# Mutating a minibinder against a bacterial outer membrane barrel

The target was an outer membrane beta-barrel protein from a Saprospiraceae bacterium.

Target sequence: MKNTFFFICLLGLWCTQNGIGQRFFIGANAALQSTWIFSSTDFDEGGLLNFESTIKSAYGLYTGYQLNAKFGLESGAIYSFQGQRYVTEGNSLANYKTDLEYLKIPLLFNYQTDPSKKFSIISQIGFQFSILLNAESSRSHVFGPYSPKLVDVKDFYNSLPIELVLGLGVQMNFNKYAIRLLIRPDYSLTDIEKTDKKPGLRSPSSNFTFGLPQVGFHFKL

Starting minibinder: SKLEKKKEEVMKKMEKDYEKVEEALEKLMKKEGPHTAEELYYGFVEPSGAMLKALKEAESEEEAEKILEAFKIFAKGYRKFVLALI

A model of the two together, with the target as the first chain:
């Protein structure tokens, strides 16, 4: 603890003395996102299940470092709500859904066009670690008014899936801050379900989220 | 109307039995996971919806009562089947 405090103080002094703040940025973002869970096993259900688009939100903080005028590194923490909703073919009131909550830690490589202009094109590529915070399953009731019962299913999901992330959009540049508008898909590279906690014939599952839009605001330090 | 009152009475009785099957499916889901129970859940929901539709379209109290008896047999058997898998 004593060494940690000393290191933090030294880091602060080093940043001040070297002018690193000119290249750092820190901000917040929010997104509306179309969210899906893909599995070939679920697709093979044929007419028993229909997949519906699920619209969810995500909120985060982001920070990064510009290596030069065009290229940068970015990380952060994103609290993401996602999942999938299914309906039966014969009864639209009878449905099944899975709700997932993650804390996502992206590691991104950024490219931006000329930042001296008011508007830049920005793109991102990288990976993110998705820490599972919650997983719930629910079913609607066929008869009358509903109070869907939520069942905790967290133990059946992978606690740390890894995802590929892409981003593309526009950044409005100001002297001390910037505003971003991005399209931001991500896709799971690892199975989101625990292999030993599911039926042996069930294929791997992937989360897909498509942020449209993600809006961000950051200070240039 | 008397028929609509009978239909509403039957629907409440069907709902009660439906909820007992849902409880069994929930136990299965908690033990074996959401994906193991999924097929069995939809196997119950689809016929239940069809019987509810038939109830709404019934033209007599006798017809409504026959639907209730059919549903009781279906739900009771389905519940026992699900519990046997736990």
């Amino acid at each position: 603890m004593k060494n940690t405090f000393f290191f933090i103080c030294l880091l602060g002094l080093w940043c001040t003395q070297n002018g690193i703040g000119q290249r750092f940025f820190i901000g917040a973002n929010a997104a509306l996102q179309s969210t899906w869970i893909f599995s070939s096993t679920d697709f093979d259900e044929g007419g028993l299940l229909n997949f519906e688009s699920t619209i969810k939100s995500a909120y985060g903080l982001y920070t990064g470092y510009q290596l030069n005028a065009k290229f940068g590194l970015e990380s952060g923490a994103i609290y993401s709500f996602q999942g999938q909703r299914y309906v039966t073919e014969g009864n639209s009131l009878a449905n099944y859904k899975t709700d997932l909550e993650y804390l996502k830690i992206p590691l991104l490589f950024n490219y931006q066009t000329d930042p001296s202009k008011k508007f830049s094109i920005i793109s991102q590529i990288g990976f993110q670690f998705s820490i599972l915070l919650n997983a719930e399953s629910s079913r609607s009731h066929v008869f009358g008014p509903y109070s869907p019962k939520l069942v905790d299913v967290k133990d059946f999901y992978n606690s740390l899936p890894i995802e590929l992330v892409l981003g593309l959009g526009v950044q409005m540049n100001f002297n001390k801050y910037a505003i971003r508008l991005l399209i931001r898909p991500d896709y799971s590279l690892t199975d989101i379900e625990k292999t030993d906690k599911k039926p042996g014939l069930r294929s791997p599952s992937s989360n897909f989220t498509f942020g449209l839009p993600q809006v961000g605001f950051h200070f240039k330090l | 109307s008397k028929l609509e009152k009978k239909k509403e009475e039957v629907m409440k009785k069907m709902e009660k039995d439906y909820e007992k099957v849902e409880e069994a499916l929930e136990k299965l889901m908690k033990k074996e996971g959401p994906h193991t129970a999924e097929e069995l859940y939809y196997g119950f929901v689809e016929p239940s919806g069809a019987m509810l539709k038939a109830l709404k379209e019934a033209e007599s109290e006798e017809e409504a009562e026959k639907i209730l008896e059919a549903f009781k047999i279906f739900a009771k058997g389905y519940r026992k089947f699900v519990l046997a898998l736990i």

All structures here were computed, and each reported effect reflects how a prediction model rated the interface, with nothing measured.

## Round 1: H35W and V45A

With H35W and V45A, both in the binder's second helix, the modelled interface improved. The starting design had no reliable placement on the target, but Trp35 now lay against the target's Phe156, Tyr157, Glu193, Lys198, Pro199 and Arg202. A broad indole ring suits such a mix of aromatic rings and long charged side chains, so it may have supplied an anchor. Ala45 only grazed the target's Ser92 and Val142. The pair became the working design.

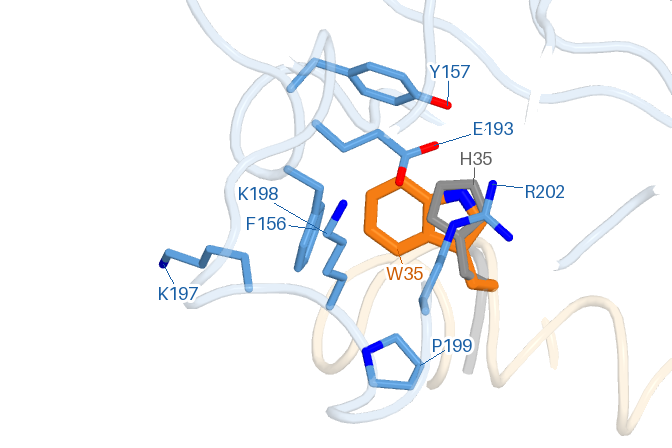
H35W beside Phe156, Tyr157, Pro199 and Arg202, with the old side chain in gray, the new one in orange and target residues in blue. Dashes in these pictures mark polar contacts in a single prediction; the text counts only contacts that most of the models share.

## Round 2: E15H, Y18M and E46Y

The combination of E15H, Y18M and E46Y underperformed in silico. In the first helix, Glu15 and Tyr18 had rested on the target loop spanning His141 to Phe143, while Glu46 in the second had hydrogen-bonded to the target's Asn91 and Ser92. Losing either the ring at 18 or the carboxylate at 46 could have mattered, but the variant docked too uncertainly to tell. It was dropped.

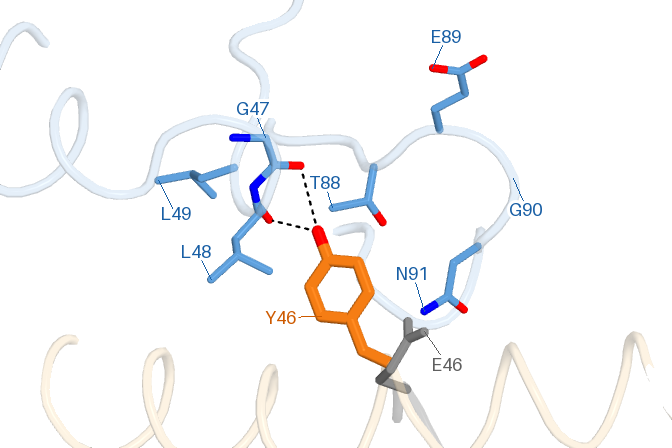
E46Y near the target's Thr88, Gly90 and Asn91.

## Round 3: M29A and W35P

M29A with W35P was predicted to weaken binding greatly, and no dependable pose remained. The binder's Met29 had covered the target's Ser137, Val151 and Val153, a reach alanine cannot match. Proline at 35 removed the large ring lying against the target's Phe156 and Tyr157 and may also have disturbed the helix. Neither was kept.

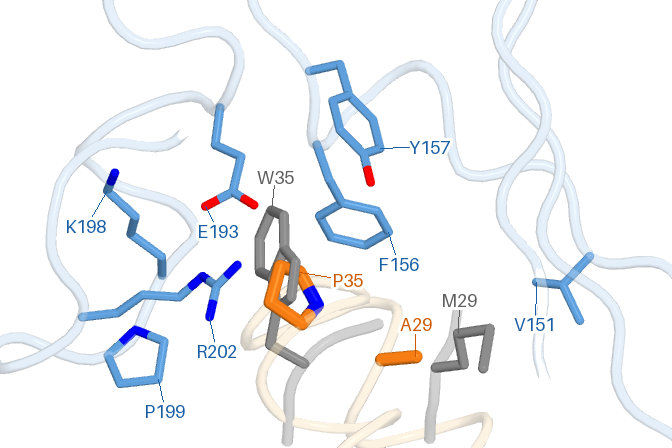
W35P and M29A, with target residues including Val151, Phe156, Tyr157 and Pro199.

## Round 4: M14R and Y41N

After M14R and Y41N, the modelled interface deteriorated sharply. The binder's Met14 had offered a nonpolar surface to the target's Phe143, and Tyr41 had leaned on the target's Ala94 and Arg139 while hydrogen-bonding to the backbone of Ser140. Arginine put a charge at the first site, and asparagine was probably too short for the second. The model could no longer place the binder with confidence, and the working design stood.

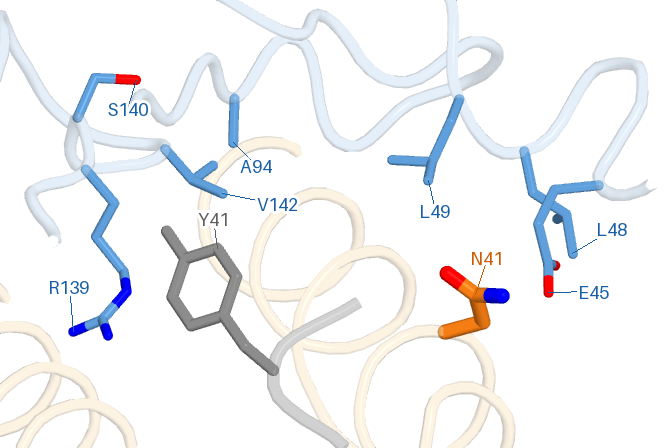
Y41N near the target's Ala94, Arg139 and Ser140, with the variant overlaid on the earlier design's pose.

## Round 5: Y18V, M29F and S48A

A variant carrying Y18V, M29F and S48A underperformed in silico and was set aside without a trustworthy pose. Valine lacked the ring that Tyr18 had spread across the target's His141, Val142 and Phe143. At 29, rigid phenylalanine may have fitted the target's Val151 and Val153 less well than methionine. The binder's Ser48 had only brushed the target's Val142.

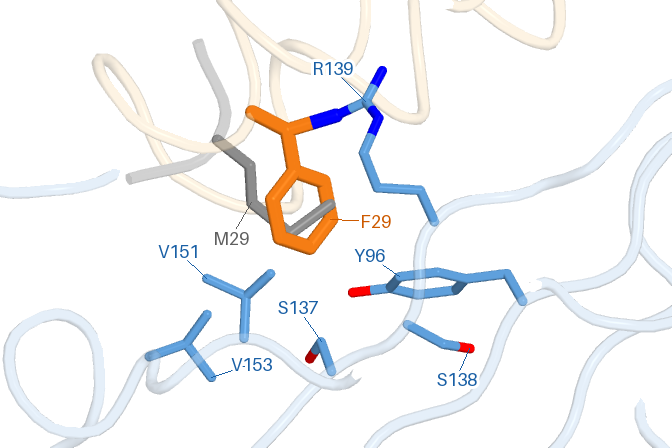
M29F among the target's Ser137, Arg139, Val151 and Val153.

## Round 6: E19N, T36V and G49A

Together, E19N, T36V and G49A were predicted to strengthen binding. Where Glu19 had simply rested against the target's His141, Asn19 formed a hydrogen bond. Ala49 added a helix-friendly methyl group against the target's Val142, which glycine had hardly reached. Val36, like threonine before it, just skimmed the target's Pro199.

Elsewhere, the binder's Glu22 gained a salt bridge to the target's Arg139, and Tyr41 gained a further hydrogen bond to the target's Ser140 while leaving Ala94. All three mutations entered the working design.

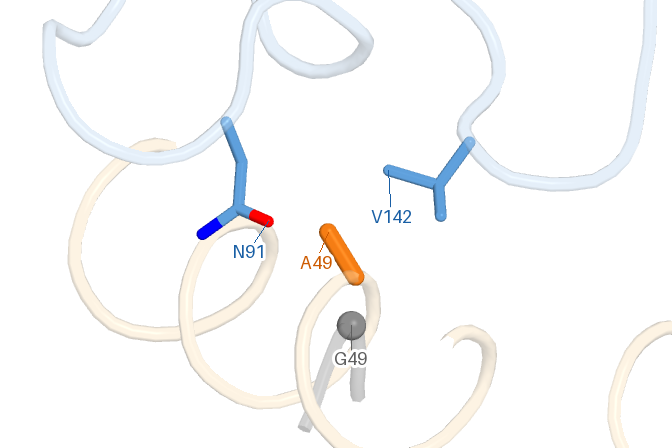
G49A next to the target's Asn91 and Val142.

## Round 7: K30E and A45G

The modelled interface deteriorated markedly with K30E and A45G. Binder residue 30 touched the target's Val151 whichever charge it carried, and residue 45 had little contact before or after. However, the binder's Tyr41 lost its hydrogen bonds to the target's Ser140, and Ala49 came away from the target's Val142. Glycine may have loosened the second helix between them, although the charge reversal could also have contributed. Both were discarded.

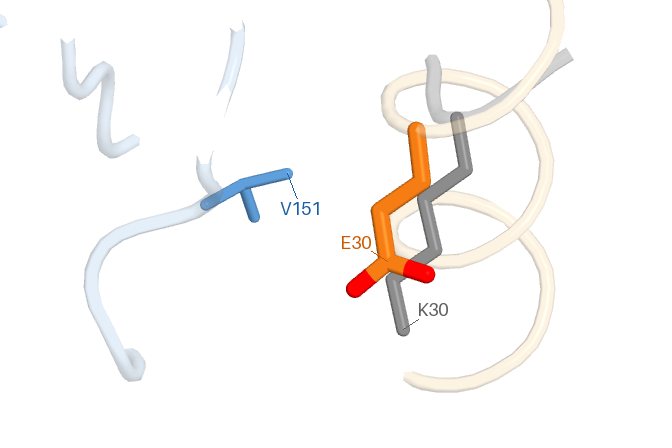
K30E alongside the target's Val151.

## Round 8: M11I and E22L

M11I plus E22L was predicted to weaken binding. The shorter Ile11 kept only a glancing contact with the target's Phe143, against which methionine had packed. Leu22, being uncharged, gave up the salt bridge to the target's Arg139. New packing by the binder's Tyr41 and Ala45 on the target's Ala94 apparently did not compensate, so the round 6 design stayed.

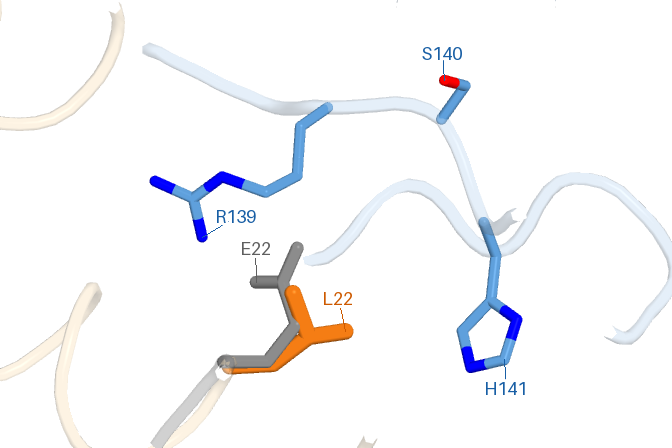
E22L facing the target's Arg139, Ser140 and His141.

## Round 9: E22D and A37G

With E22D and A37G, the binder outperformed the working design in silico by a wide margin. Asp22 kept the salt bridge to the target's Arg139 and also met Pro148. Gly37 lightly touched the target's Tyr96, where alanine had made no consistent contact, and the binder's Pro34 gained packing on the target's Tyr157.

Smaller side chains may have let the helices settle differently. Still, the binder's Glu26 and Met29 lost some packing, and the contacts do not fully explain so large a gain. Both mutations were carried forward.

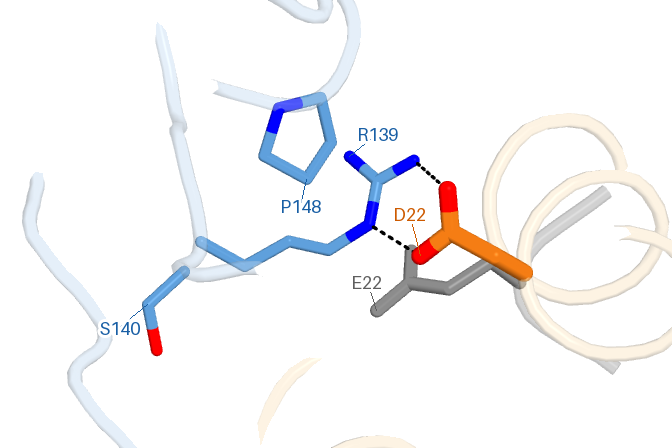
E22D with the target's Arg139, Ser140 and Pro148.

## Round 10: K31R and P34Y

K31R and P34Y were predicted to weaken binding substantially. Binder residue 31 stayed at the fringe of the target's Phe156. Pro34 had nestled against the target's Val153, Phe156 and Tyr157, with its backbone hydrogen-bonded to Tyr96. Of these, Tyr34 kept only Tyr157, though it added a hydrogen bond to the target's Glu193. Its bulk may have displaced the neighbouring Trp35, which lost its own contact with Tyr157. The variant was not kept.

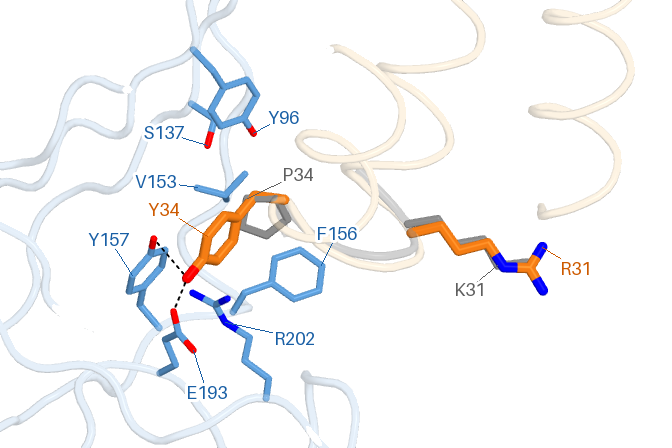
P34Y and K31R, with target residues including Tyr96, Val153, Phe156, Tyr157 and Glu193.

## Round 11: E32R and P34L

The pairing of E32R and P34L underperformed badly in silico and was also dropped. Arg32 lost glutamate's faint contacts with the target's Phe156 and Lys197. Leu34 retained proline's packing partners but not the backbone hydrogen bond to the target's Tyr96, and the binder's Met29 slipped off the target's Tyr96, Arg139 and Val151. Both replacements of Pro34 lost that bond, suggesting that proline helped shape the backbone at this end of the second helix.

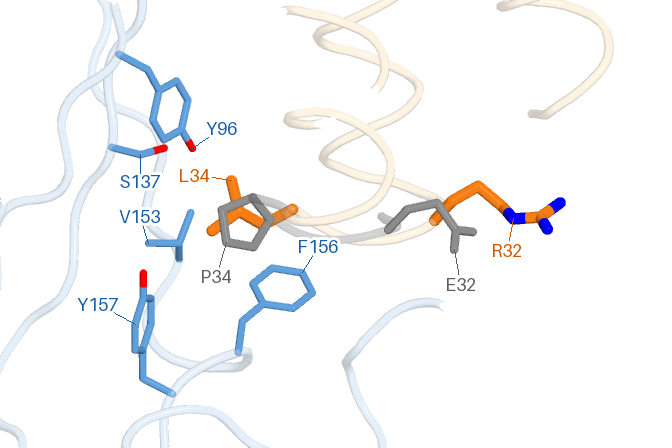
P34L and E32R near the target's Tyr96, Val153, Phe156 and Tyr157.

## Round 12: Y18R and K31L

On introducing Y18R and K31L, the modelled interface deteriorated steeply. Arg18 still reached the target's His141 and Phe143 and picked up Tyr146, but lost tyrosine's packing and hydrogen bond with Val142. Leu31 remained marginal to the target's Phe156.

Along the first helix, Met11, Asn19 and Asp22 lost their interactions with the target's Phe143, His141 and Arg139, respectively. Tyr18 may therefore have held this helix in register, which would also fit the methionine and valine variants. The working design was unchanged.

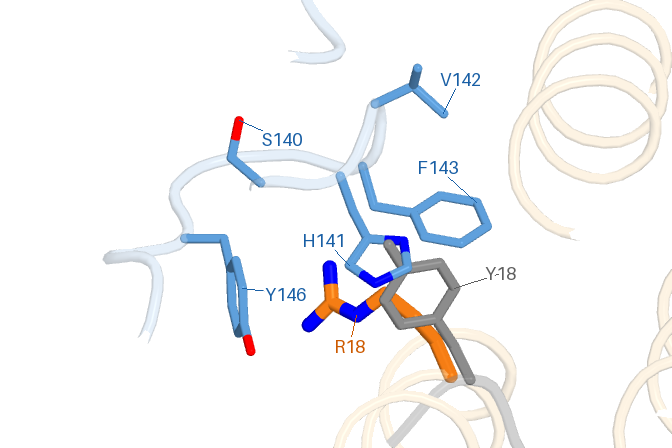
Y18R against the target's His141, Val142, Phe143 and Tyr146.

## Round 13: D22E and E32V

D22E combined with E32V was predicted to weaken binding considerably. Glu22 neither bridged to the target's Arg139 nor packed on Pro148, merely grazing His141 and Lys149. Val32 kept just a slight touch on the target's Phe156. Glutamate had formed the salt bridge in round 6, so aspartate's apparent advantage may depend on its surroundings, including the binder's Gly37. Asp22 and Glu32 stayed.

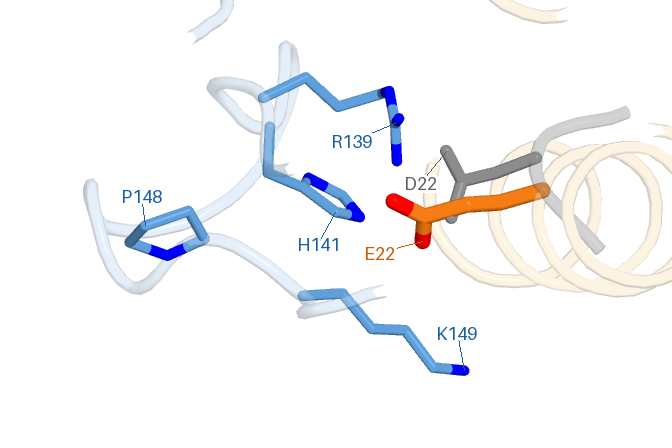
D22E near the target's Arg139, His141, Pro148 and Lys149.

## Round 14: E38D, Y41Q and E46L

The E38D, Y41Q and E46L variant strongly underperformed in silico. Asp38 stayed on the target's Tyr96 and no longer sat close to the like-charged Asp42 of the target. Gln41, however, touched only the target's Arg139, giving up tyrosine's packing on Asn95 and Tyr96 and its hydrogen bonds to Asn95 and Ser140. Leu46 could not replace glutamate's hydrogen bonds to the target's Thr88 and Asn91. These losses probably outweighed any electrostatic relief, and none of the three was kept.

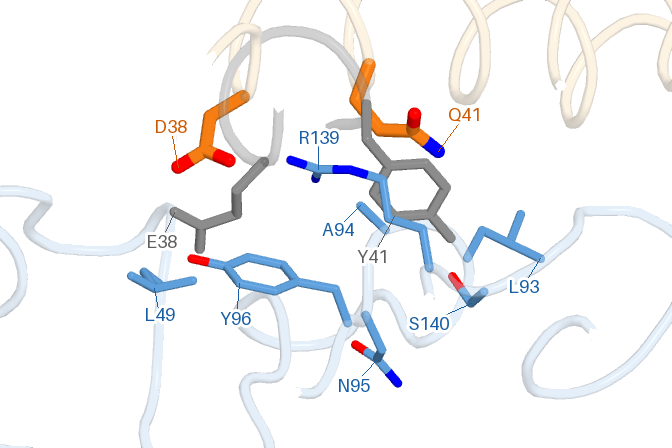
Y41Q and E38D, with target residues including Asn95, Tyr96, Arg139 and Ser140.

## Round 15: E15K, M29I and E38Q

With E15K, M29I and E38Q, the modelled interface improved. Lys15 remained on the target's His141 and Phe143, trading a hydrogen bond to Tyr146 for one to the backbone of Gly144. Ile29 held the target's Arg139 and Val151 but let go of Tyr96. Gln38 removed the negative charge near the target's Asp42 and packed on both Tyr86 and Tyr96. Easing that repulsion while keeping the side chain's length plausibly helped, though the three effects could not be separated. All were adopted.

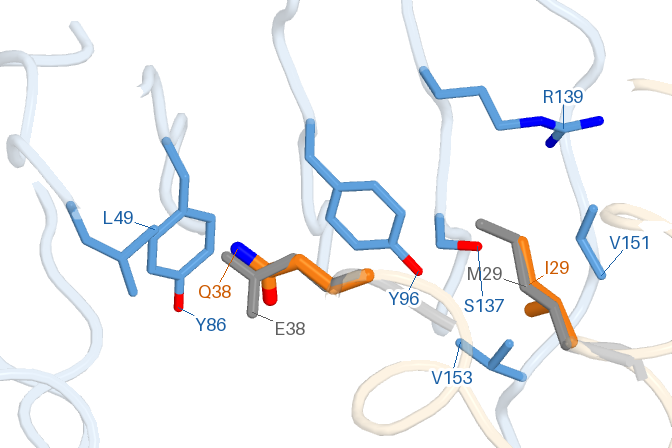
M29I and E38Q among the target's Tyr86, Tyr96, Arg139 and Val151.

## What the predictions favor

The round 15 design was the best overall. It combined the mutations from rounds 1, 6, 9 and 15, docked confidently, and far outperformed the start in silico.

Final sequence: SKLEKKKEEVMKKMKKDYNKVDEALEKLIKKEGPWVGQELYYGFAEPSAAMLKALKEAESEEEAEKILEAFKIFAKGYRKFVLALI

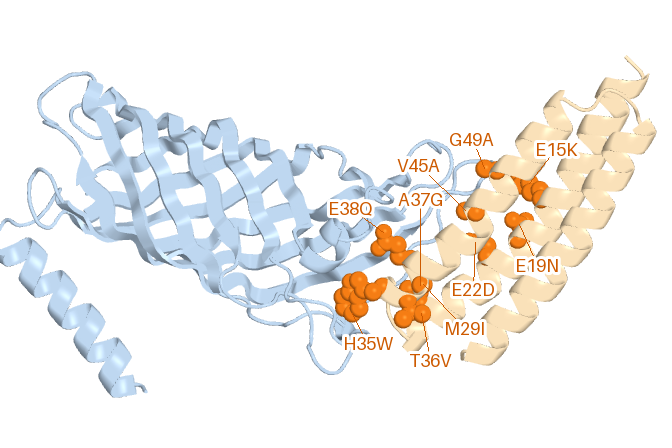
The final complex, with the target in pale blue, the binder in pale orange and side chains that differ from the start as orange spheres.

Because mutations always came in groups, these preferences are inferences. On the binder's first helix, the predictions favored Met11, Met14 and aromatic Tyr18 against the target's His141 to Phe143 loop, with Lys15 and Asn19 supplying hydrogen bonds. They also favored a short acid at 22 for the target's Arg139 and a medium-sized aliphatic residue at 29 for Val151.

On the second helix, they favored proline at 34 and a large tryptophan at 35 beside the target's Phe156, small residues at 37, 45 and 49, and neutral glutamine at 38. Tyr41 linked the target's Asn95 and Ser140, the unmutated Tyr42 covered the target's Leu49, Thr88 and Ala94, and Glu46 hydrogen-bonded to the target's Thr88.

The modelled results argued against replacing the binder's rings at 18, 34, 35 or 41, putting nonpolar side chains at 22 or 46, and shrinking 45 all the way to glycine.